Engineer: The target is a bacterial type II toxin-antitoxin system toxin of the death-on-curing family: MSSPSRKFRKNKASYQIPSVFDLAAAYAAGIILNHPFVDGNKRTGFLAAYVFLIINGWTLTASEAEAVDAVLALAVKDIGETAFSKWLKDRAVRGPADEA

The starting nanobody, numbered sequentially along its chain, is: EVQLVESGGGLVQAGDSLRLSCTASGRTFSIILSAWFRQAPGKEREFVSVIIWDDGRTDYADSVRGRFSISADSAKNTVYLQMNSLKPEDTAVYYCAVAGWPDGVPSSLFGVNVHWGQGTQVTVSS

Computed backbone of the complex, before any changes:
Amino acid sequence: MSSPSRKFRKNKASYQIPSVFDLAAAYAAGIILNHPFVDGNKRTGFLAAYVFLIINGWTLTASEAEAVDAVLALAVKDIGETAFSKWLKDRAVRGPADEA
Amino acid sequence: EVQLVESGGGLVQAGDSLRLSCTASGRTFSIILSAWFRQAPGKEREFVSVIIWDDGRTDYADSVRGRFSISADSAKNTVYLQMNSLKPEDTAVYYCAVAGWPDGVPSSLFGVNVHWGQGTQVTVSS
């Protein structure tokens, strides 16, 4: 019943609405940091962030090697969520318009 | 081939509840994330809620937090959106999105597929 598992920090609301990159970073961090020793957890965390960006109209220009490095840095706490959000934003481009 | 079937929309009065469903059928794939978006007439599509299937983590747009609840049933490949205390401003077409990768094939980090439903109308009258 409580919502202690909310991953978004309420402090970001004091700036205005969190960006899509802030949300994506929070999802990745939540998965990665809740299960730091589970095999594959870093991949799942990154995929959650990436998919969230895609469904919001963005894609990433990063290579898999760059993505692995960024996720590892987040997992060992060399960078925080804010830095990971910036990493995503710096590599995001508007994805293809939905061309159905 | 994955098909998404959305249901549960309709016309209700302010204060009522509705439950939306989105069922993925057809070929199976490993779902990572499901989400609900909505688009009101004359407005941009906006995020409503997300669930991450791996650990059950959920999140919500501030405008619906505390009123809407997302859940998933992995046995039925279905995601739900329980919408309580509906307001006229919740009137919109609601879309589900489901993302994952094909079963049995390890993919690169960037090899996920996203599927969108066709939308279901929710109208809340005052």
């Amino acid at each position: 019943m409580s919502s202690p598992s909310r991953k978004f920090r309420k402090n970001k609301a004091s700036y205005q609405i969190p960006s899509v990159f802030d949300l994506a970073a929070a999802y990745a961090a939540g998965i990665i940091l809740n299960h730091p020793f589970v095999d594959g957890n870093k991949r799942t965390g990154f995929l959650a962030a990436y998919v969230f960006l895609i469904i919001n109209g963005w894609t990433l220009t990063a290579s898999e090697a760059e993505a692995v490095d960024a996720v590892l840095a987040l997992a060992v706490k060399d960078i925080g969520e804010t830095a990971f959000s910036k990493w995503l934003k710096d590599r995001a481009v508007r994805g293809p318009a939905d061309e159905a | 081939e994955v098909q998404l079937v959305e249901s549960g929309g309709g016309l209700v009065q302010a204060g009522d509840s509705l439950r939306l469903s989105c069922t993925a059928s057809g070929r199976t794939f490993s779902i990572i994330l499901s989400a609900w978006f909505r688009q009101a007439p004359g407005k941009e599509r906006e995020f409503v809620s997300v669930i991450i299937w791996d650990d059950g983590r959920t999140d919500y747009a501030d405008s619906v937090r505390g009123r809407f609840s997302i859940s998933a049933d992995s046995a039925k490949n279905t995601v739900y959106l329980q919408m309580n205390s509906l307001k006229p401003e919740d009137t919109a077409v609601y879309y589900c999105a489901v993302a994952g990768w094909p079963d049995g094939v390890p993919s690169s980090l960037f090899g996920v597929n996203v599927h969108w439903g066709q939308g279901t109308q929710v109208t809340v009258s005052s």

Analyst: All the structures and binding effects here come from computation, not measurement.

Engineer: What happens with glycine in place of the binder's Leu33 and serine in place of its Phe110?

Analyst: The variant is predicted to bind much more weakly, with no reliable pose. In the starting design, Leu33 in CDR1 rests on the target's Ala48 and Val51, while Phe110 in CDR3 lies against its Phe46, Tyr50, Leu60 and Ala62 to Glu64. Both changes remove hydrophobic bulk, so either could be responsible.

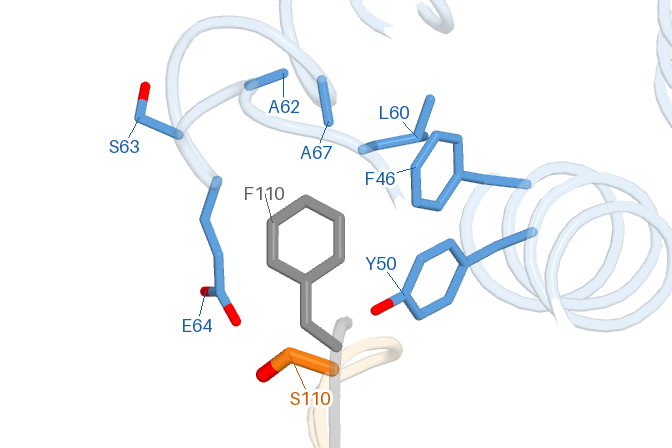
Serine in place of Phe110, overlaid on the earlier pose near the target's Phe46, Tyr50 and Leu60, with the old side chain gray, the new one orange and target residues blue. These views use one predicted model apiece and draw its polar contacts as dashes; a bond that most other predictions lack is treated as absent in the text.

Engineer: And phenylalanine in place of Leu109, in CDR3?

Analyst: This one is predicted to bind more tightly and becomes the baseline. Leucine touches the target's Arg43, Phe46 and Glu64, with a backbone hydrogen bond to Glu64. Phenylalanine keeps all that and also reaches Lys42, Ala67, Val68 and Val71. The larger ring probably fills a mostly nonpolar space between helices.

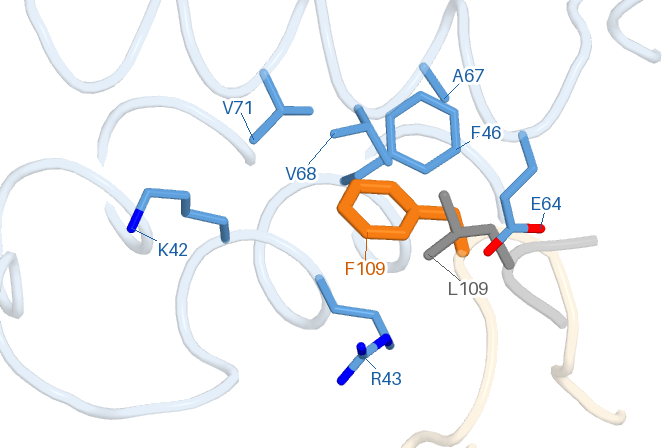
Phenylalanine in place of Leu109, among the target's Lys42, Phe46, Val68 and Val71.

Engineer: What about isoleucine in place of Asp55 and tryptophan in place of Gly111?

Analyst: Together they are predicted to bind much more tightly, and both join Phe109 in the baseline. In CDR2, Asp55 only grazes the target's Gly30 and Ile31, whereas isoleucine settles against them, a plausible match for a nonpolar patch. Position 111 in CDR3 just brushes the target's Leu47 before and after. The contacts point toward position 55, but this pair cannot separate the effects.

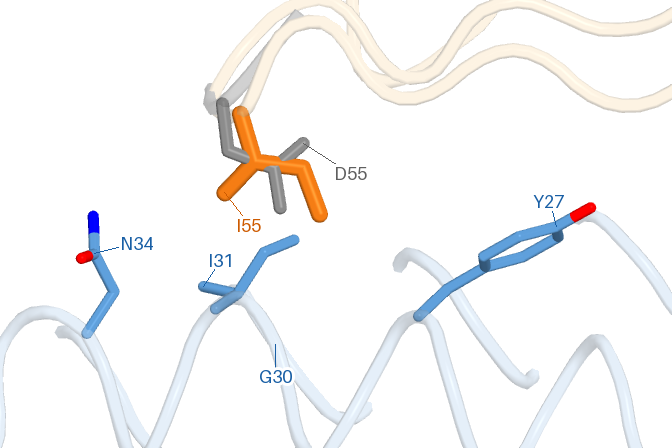
Isoleucine in place of Asp55, beside the target's Gly30 and Ile31.

Engineer: Suppose we have aspartate in place of the binder's Ile55 and tyrosine in place of its Trp101?

Analyst: Predicted binding is much weaker. Aspartate loses the packing on the target's Gly30 and Ile31. In CDR3, tyrosine gives up tryptophan's contacts with the target's Thr44 and Leu47, instead touching and hydrogen bonding to Arg43. That bond evidently does not make up for the combined losses.

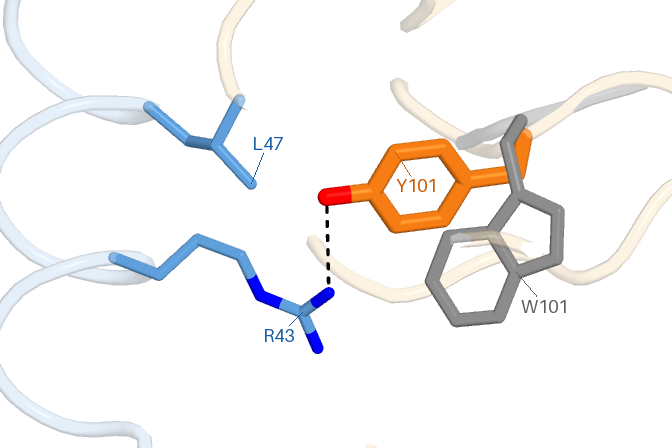
Tyrosine in place of Trp101 near the target's Arg43 and Leu47, with the old binder overlaid on the new pose.

Engineer: How about valine in place of Ile32 and leucine in place of Phe110?

Analyst: The pair is predicted to bind far more weakly, and no dependable pose emerges. Ile32 in CDR1 normally meets the target's Leu47 and Ala48, and Phe110 covers the patch around its Tyr50. Both replacements are hydrophobic but smaller, so size or shape may matter at one or both sites.

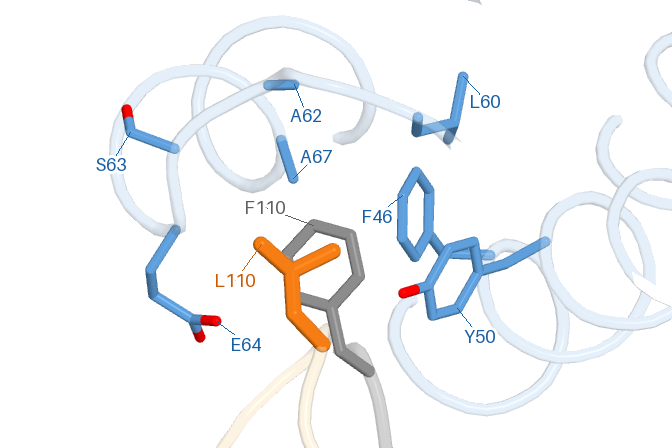
Leucine in place of Phe110, with the target's Phe46, Tyr50 and Leu60.

Engineer: Serine in place of Arg57, with alanine in place of Ser108?

Analyst: The prediction is much weaker binding, without a trustworthy pose. Arg57 in CDR2 lies against the target's Tyr27, while Ser108 in CDR3 only skims its Arg43, Leu47 and Glu64. Losing arginine's long side chain is a plausible cause, though the changes are not separated.

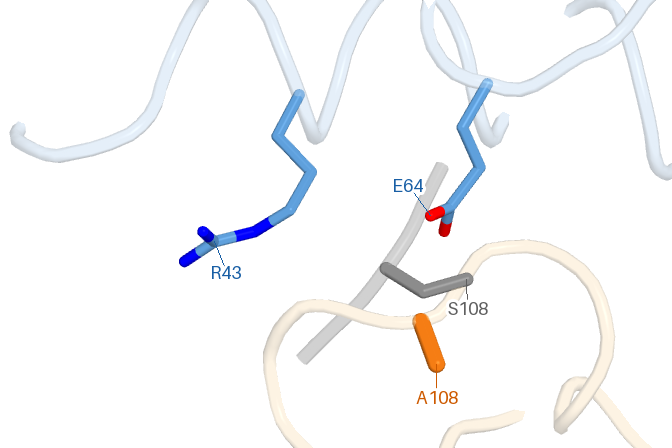
Alanine in place of Ser108, near the target's Arg43 and Glu64.

Engineer: What does leucine in place of both Phe109 and Phe110 do?

Analyst: That variant is predicted to bind much more weakly. Leu109 keeps the backbone bond to the target's Glu64 but packs only against Phe46, and Leu110 touches only Glu64. Leucine apparently cannot cover the surface that the neighboring rings span.

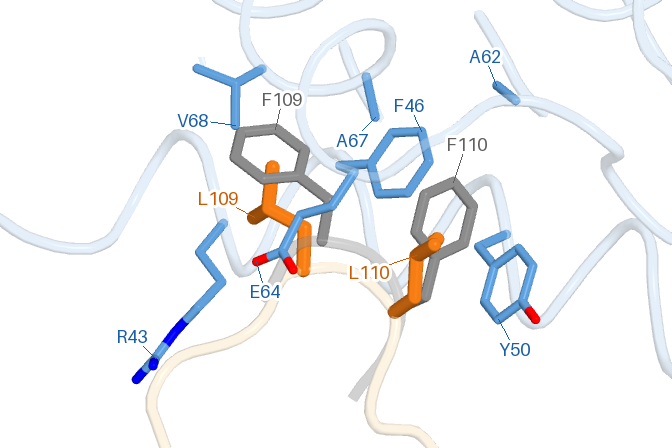
Leucines in place of Phe109 and Phe110, near the target's Phe46, Tyr50 and Glu64.

Engineer: And histidine in place of Arg57?

Analyst: Much weaker binding is predicted, although histidine still meets the target's Tyr27. Elsewhere, some contacts form and others lapse, including the binder's Pro106 with the target's Arg43. Arginine's length or charge may matter, but the contacts don't explain so large a drop.

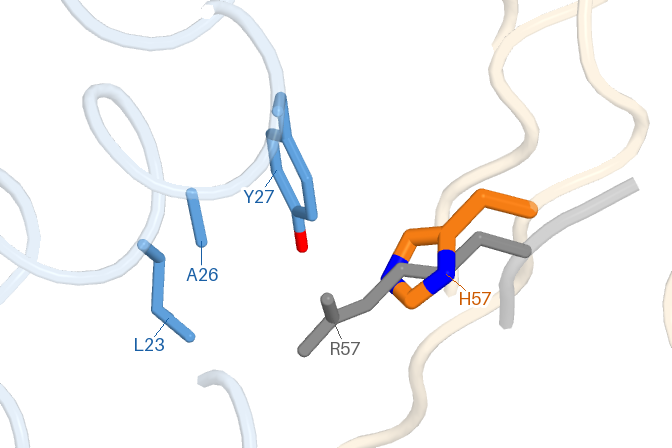
Histidine in place of Arg57, beside the target's Leu23, Ala26 and Tyr27.

Engineer: What about methionine in place of both Leu33 and Phe110?

Analyst: This variant is predicted to bind far more weakly. Met33 keeps leucine's current contacts with the target's Val51 and Phe52 and adds the target's Ala48 and Ile55. Met110, however, retains only Glu64 from the ring's broad footprint, making it the likelier cause.

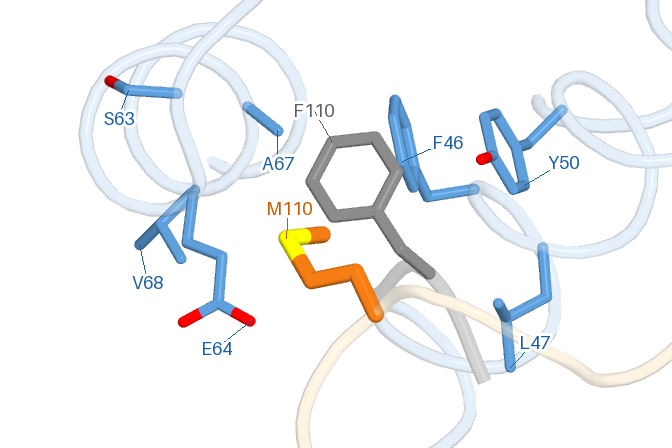
Methionine in place of Phe110, near the target's Phe46, Tyr50 and Glu64.

Engineer: Leucine in place of the binder's Ile55?

Analyst: It is predicted to bind much more weakly, with no convincing pose. The side chains are isomers, but isoleucine branches closer to the backbone. The fit against the target's Gly30 and Ile31 may depend on that shape as well as on hydrophobicity.

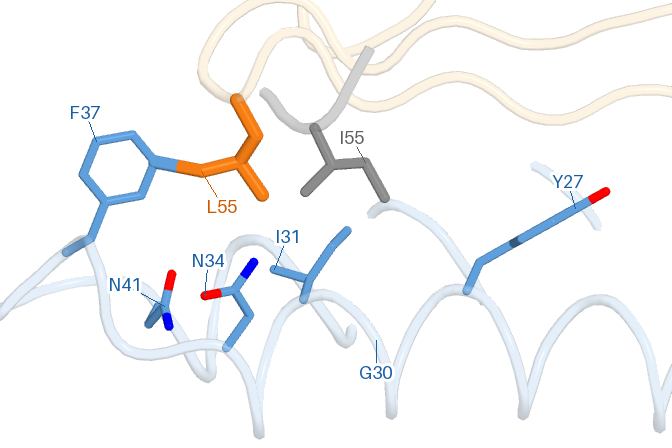
Leucine in place of Ile55, near the target's Gly30, Ile31 and Asn34.

Engineer: How does methionine in place of Phe109 fare?

Analyst: Binding is predicted to be much weaker. Methionine keeps the backbone bond to the target's Glu64 and most of the packing, but misses Lys42 and Val71. A flexible chain probably fills this space less well than a rigid ring.

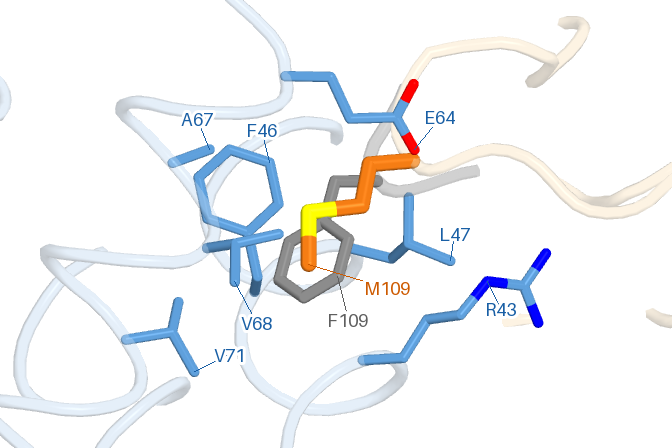
Methionine in place of Phe109, among the target's Arg43, Phe46, Val68 and Val71.

Engineer: And aspartate in place of the binder's Ile55, on its own?

Analyst: The variant is predicted to bind much more weakly and has no reliable pose. A carboxylate is probably a poor partner for the target's Gly30 and Ile31. Since Trp111 is still present, this isolates isoleucine's importance to the baseline, while tryptophan's own contribution stays unknown.

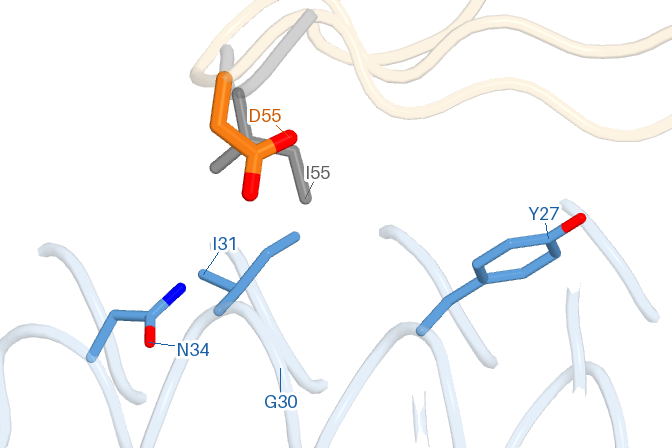
Aspartate in place of Ile55, near the target's Gly30 and Ile31.

Engineer: What follows from phenylalanine in place of Ile52, in CDR2?

Analyst: Far weaker predicted binding. Isoleucine touches the target's Tyr27, and the ring adds Ile31 and Ala48. But the pose shifts: the binder's Leu33 and Val50 lose the target's Phe52, and its Ile32 loses Ala48. The extra bulk seems to displace neighboring packing.

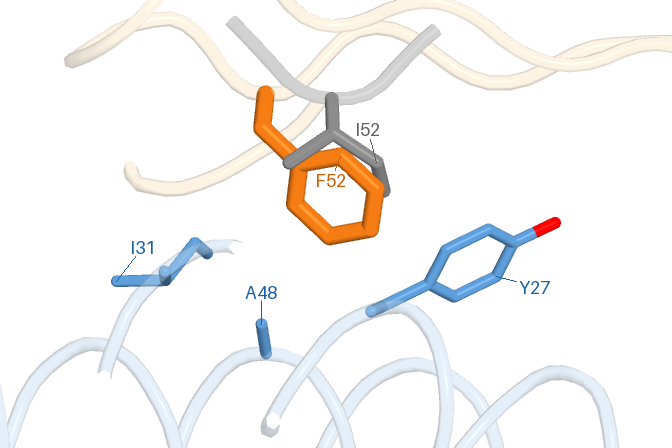
Phenylalanine in place of Ile52, with the target's Tyr27, Ile31 and Ala48.

Engineer: Glycine in place of Pro106, plus threonine in place of Phe110?

Analyst: These are predicted to bind much more weakly. Pro106 in CDR3 rests on the target's Arg43 and Leu47, whereas glycine offers only a backbone hydrogen bond to Arg43. Thr110 makes no lasting contact. A looser loop and the missing ring could both contribute.

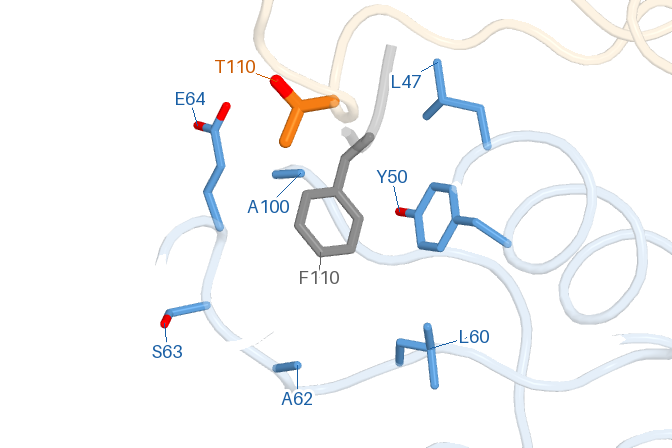
Threonine in place of Phe110, near the target's Tyr50, Leu60 and Glu64.

Engineer: What about lysine in place of Ile52?

Analyst: It is predicted to bind far more weakly, and its pose is uncertain. Lysine would bring a long, charged side chain to the nonpolar surroundings of the target's Tyr27. Taken with phenylalanine, this suggests the position needs something compact and hydrophobic.

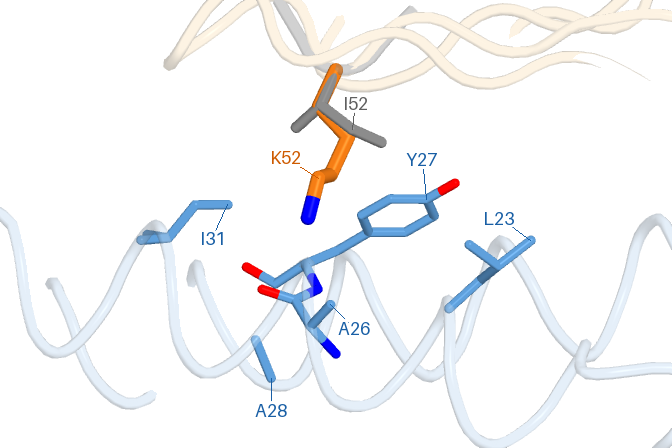
Lysine in place of Ile52, overlaid on the earlier pose near the target's Tyr27 and Ile31.

Engineer: And alanine in place of Phe109?

Analyst: Predicted binding is much weaker, with no credible pose. A methyl group cannot span the space from the target's Phe46 to Val71. Like leucine and methionine, it supports the inference that this site favors a large ring.

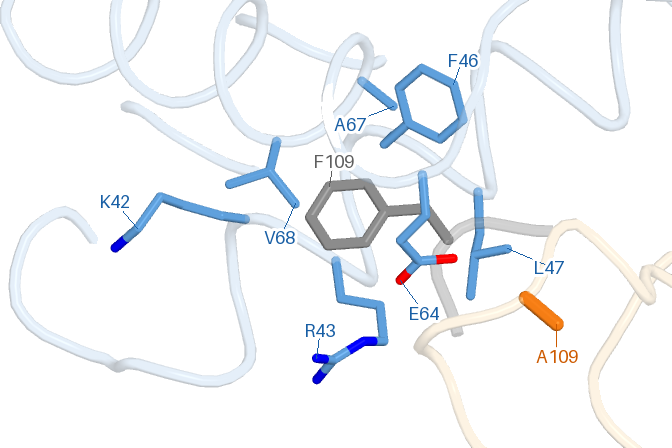
Alanine in place of Phe109, overlaid on the earlier pose near the target's Phe46, Ala67 and Val68.

Engineer: Threonine in place of Pro106 and methionine in place of Ser108?

Analyst: The combination is predicted to bind much more weakly. Met108 gains packing on the target's Glu64, but Thr106 holds neither Arg43 nor Leu47. The binder's Phe109, Phe110 and Val112 also lose some contact, so either change may disturb the loop's fit.

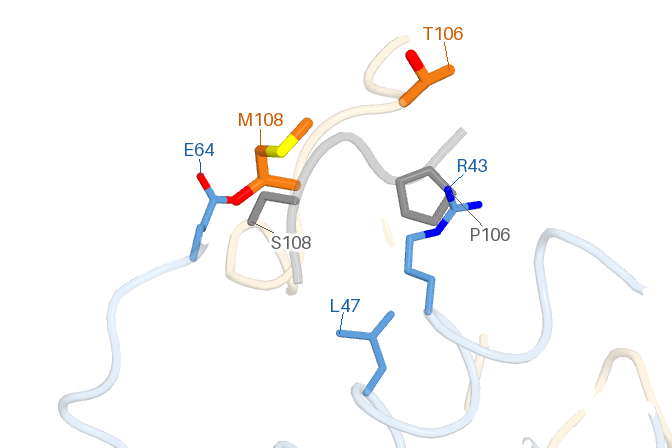
Methionine in place of Ser108 and threonine in place of Pro106, near the target's Arg43, Leu47 and Glu64.

Engineer: How about tryptophan in place of Arg57?

Analyst: This is predicted to bind far more weakly. Tryptophan keeps the target's Tyr27 and adds Ile31, but the binder moves, and its Leu33 and Val50 lose the target's Phe52. As at position 52, a bulky ring seems to gain local contact at the expense of the wider fit.

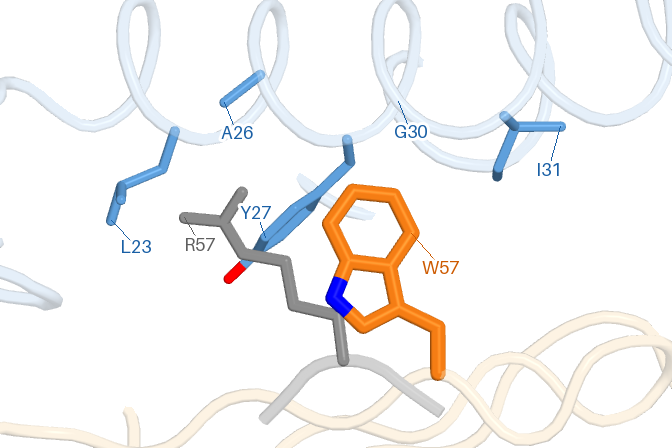
Tryptophan in place of Arg57, beside the target's Tyr27, Gly30 and Ile31.

Engineer: And valine in place of Arg57?

Analyst: The prediction is much weaker binding. Valine has no stable contact with the target and is probably too short to reach its Tyr27. Short side chains and rings alike fall behind arginine, perhaps because none combines its reach, flexibility and charge.

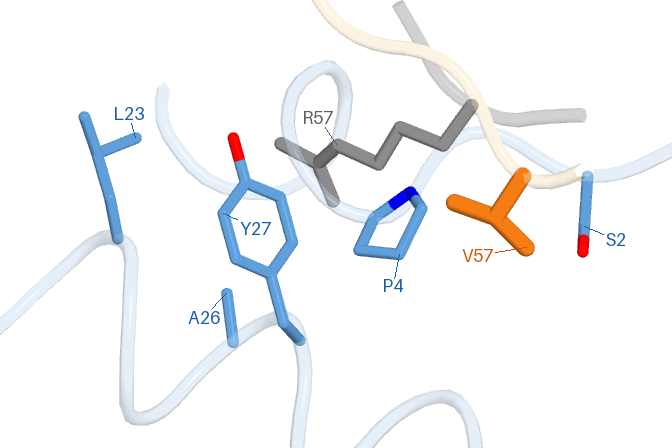
Valine in place of Arg57, near the target's Leu23, Ala26 and Tyr27.

Engineer: Which design is best overall?

Analyst: The baseline with isoleucine in place of Asp55, phenylalanine in place of Leu109 and tryptophan in place of Gly111. It is predicted to bind much more tightly than the start, and its modelled interface is moderately confident.

Its sequence is: EVQLVESGGGLVQAGDSLRLSCTASGRTFSIILSAWFRQAPGKEREFVSVIIWDIGRTDYADSVRGRFSISADSAKNTVYLQMNSLKPEDTAVYYCAVAGWPDGVPSSFFWVNVHWGQGTQVTVSS

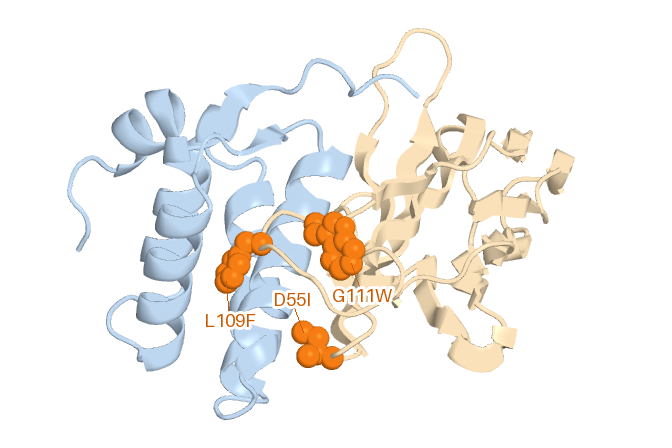
The whole final complex, with the target pale blue, the binder pale orange and side chains that differ from the start as orange spheres.

Engineer: So what does this target want from a binder?

Analyst: The predictions favor closely fitted hydrophobic packing on its helices. In CDR3, they favor phenylalanine at 109, reaching the target's Phe46, Val68 and Val71, and another at 110 against its Tyr50 and Leu60, although 110 only ever changes alongside another position. In CDR2, they favor isoleucine at 55 on the target's Gly30 and Ile31, with isoleucine at 52 and arginine at 57 against its Tyr27. The binder's Ile32, Leu33, Trp101 and Pro106 cover the target's central helix and look worth keeping, also on evidence from paired changes.

The predictions disfavor shrinking either CDR3 phenylalanine, putting lysine at 52 or aspartate at 55, and crowding 52 or 57 with large rings. Even leucine at 55 is predicted to bind much more weakly, so shape appears to matter as much as hydrophobicity.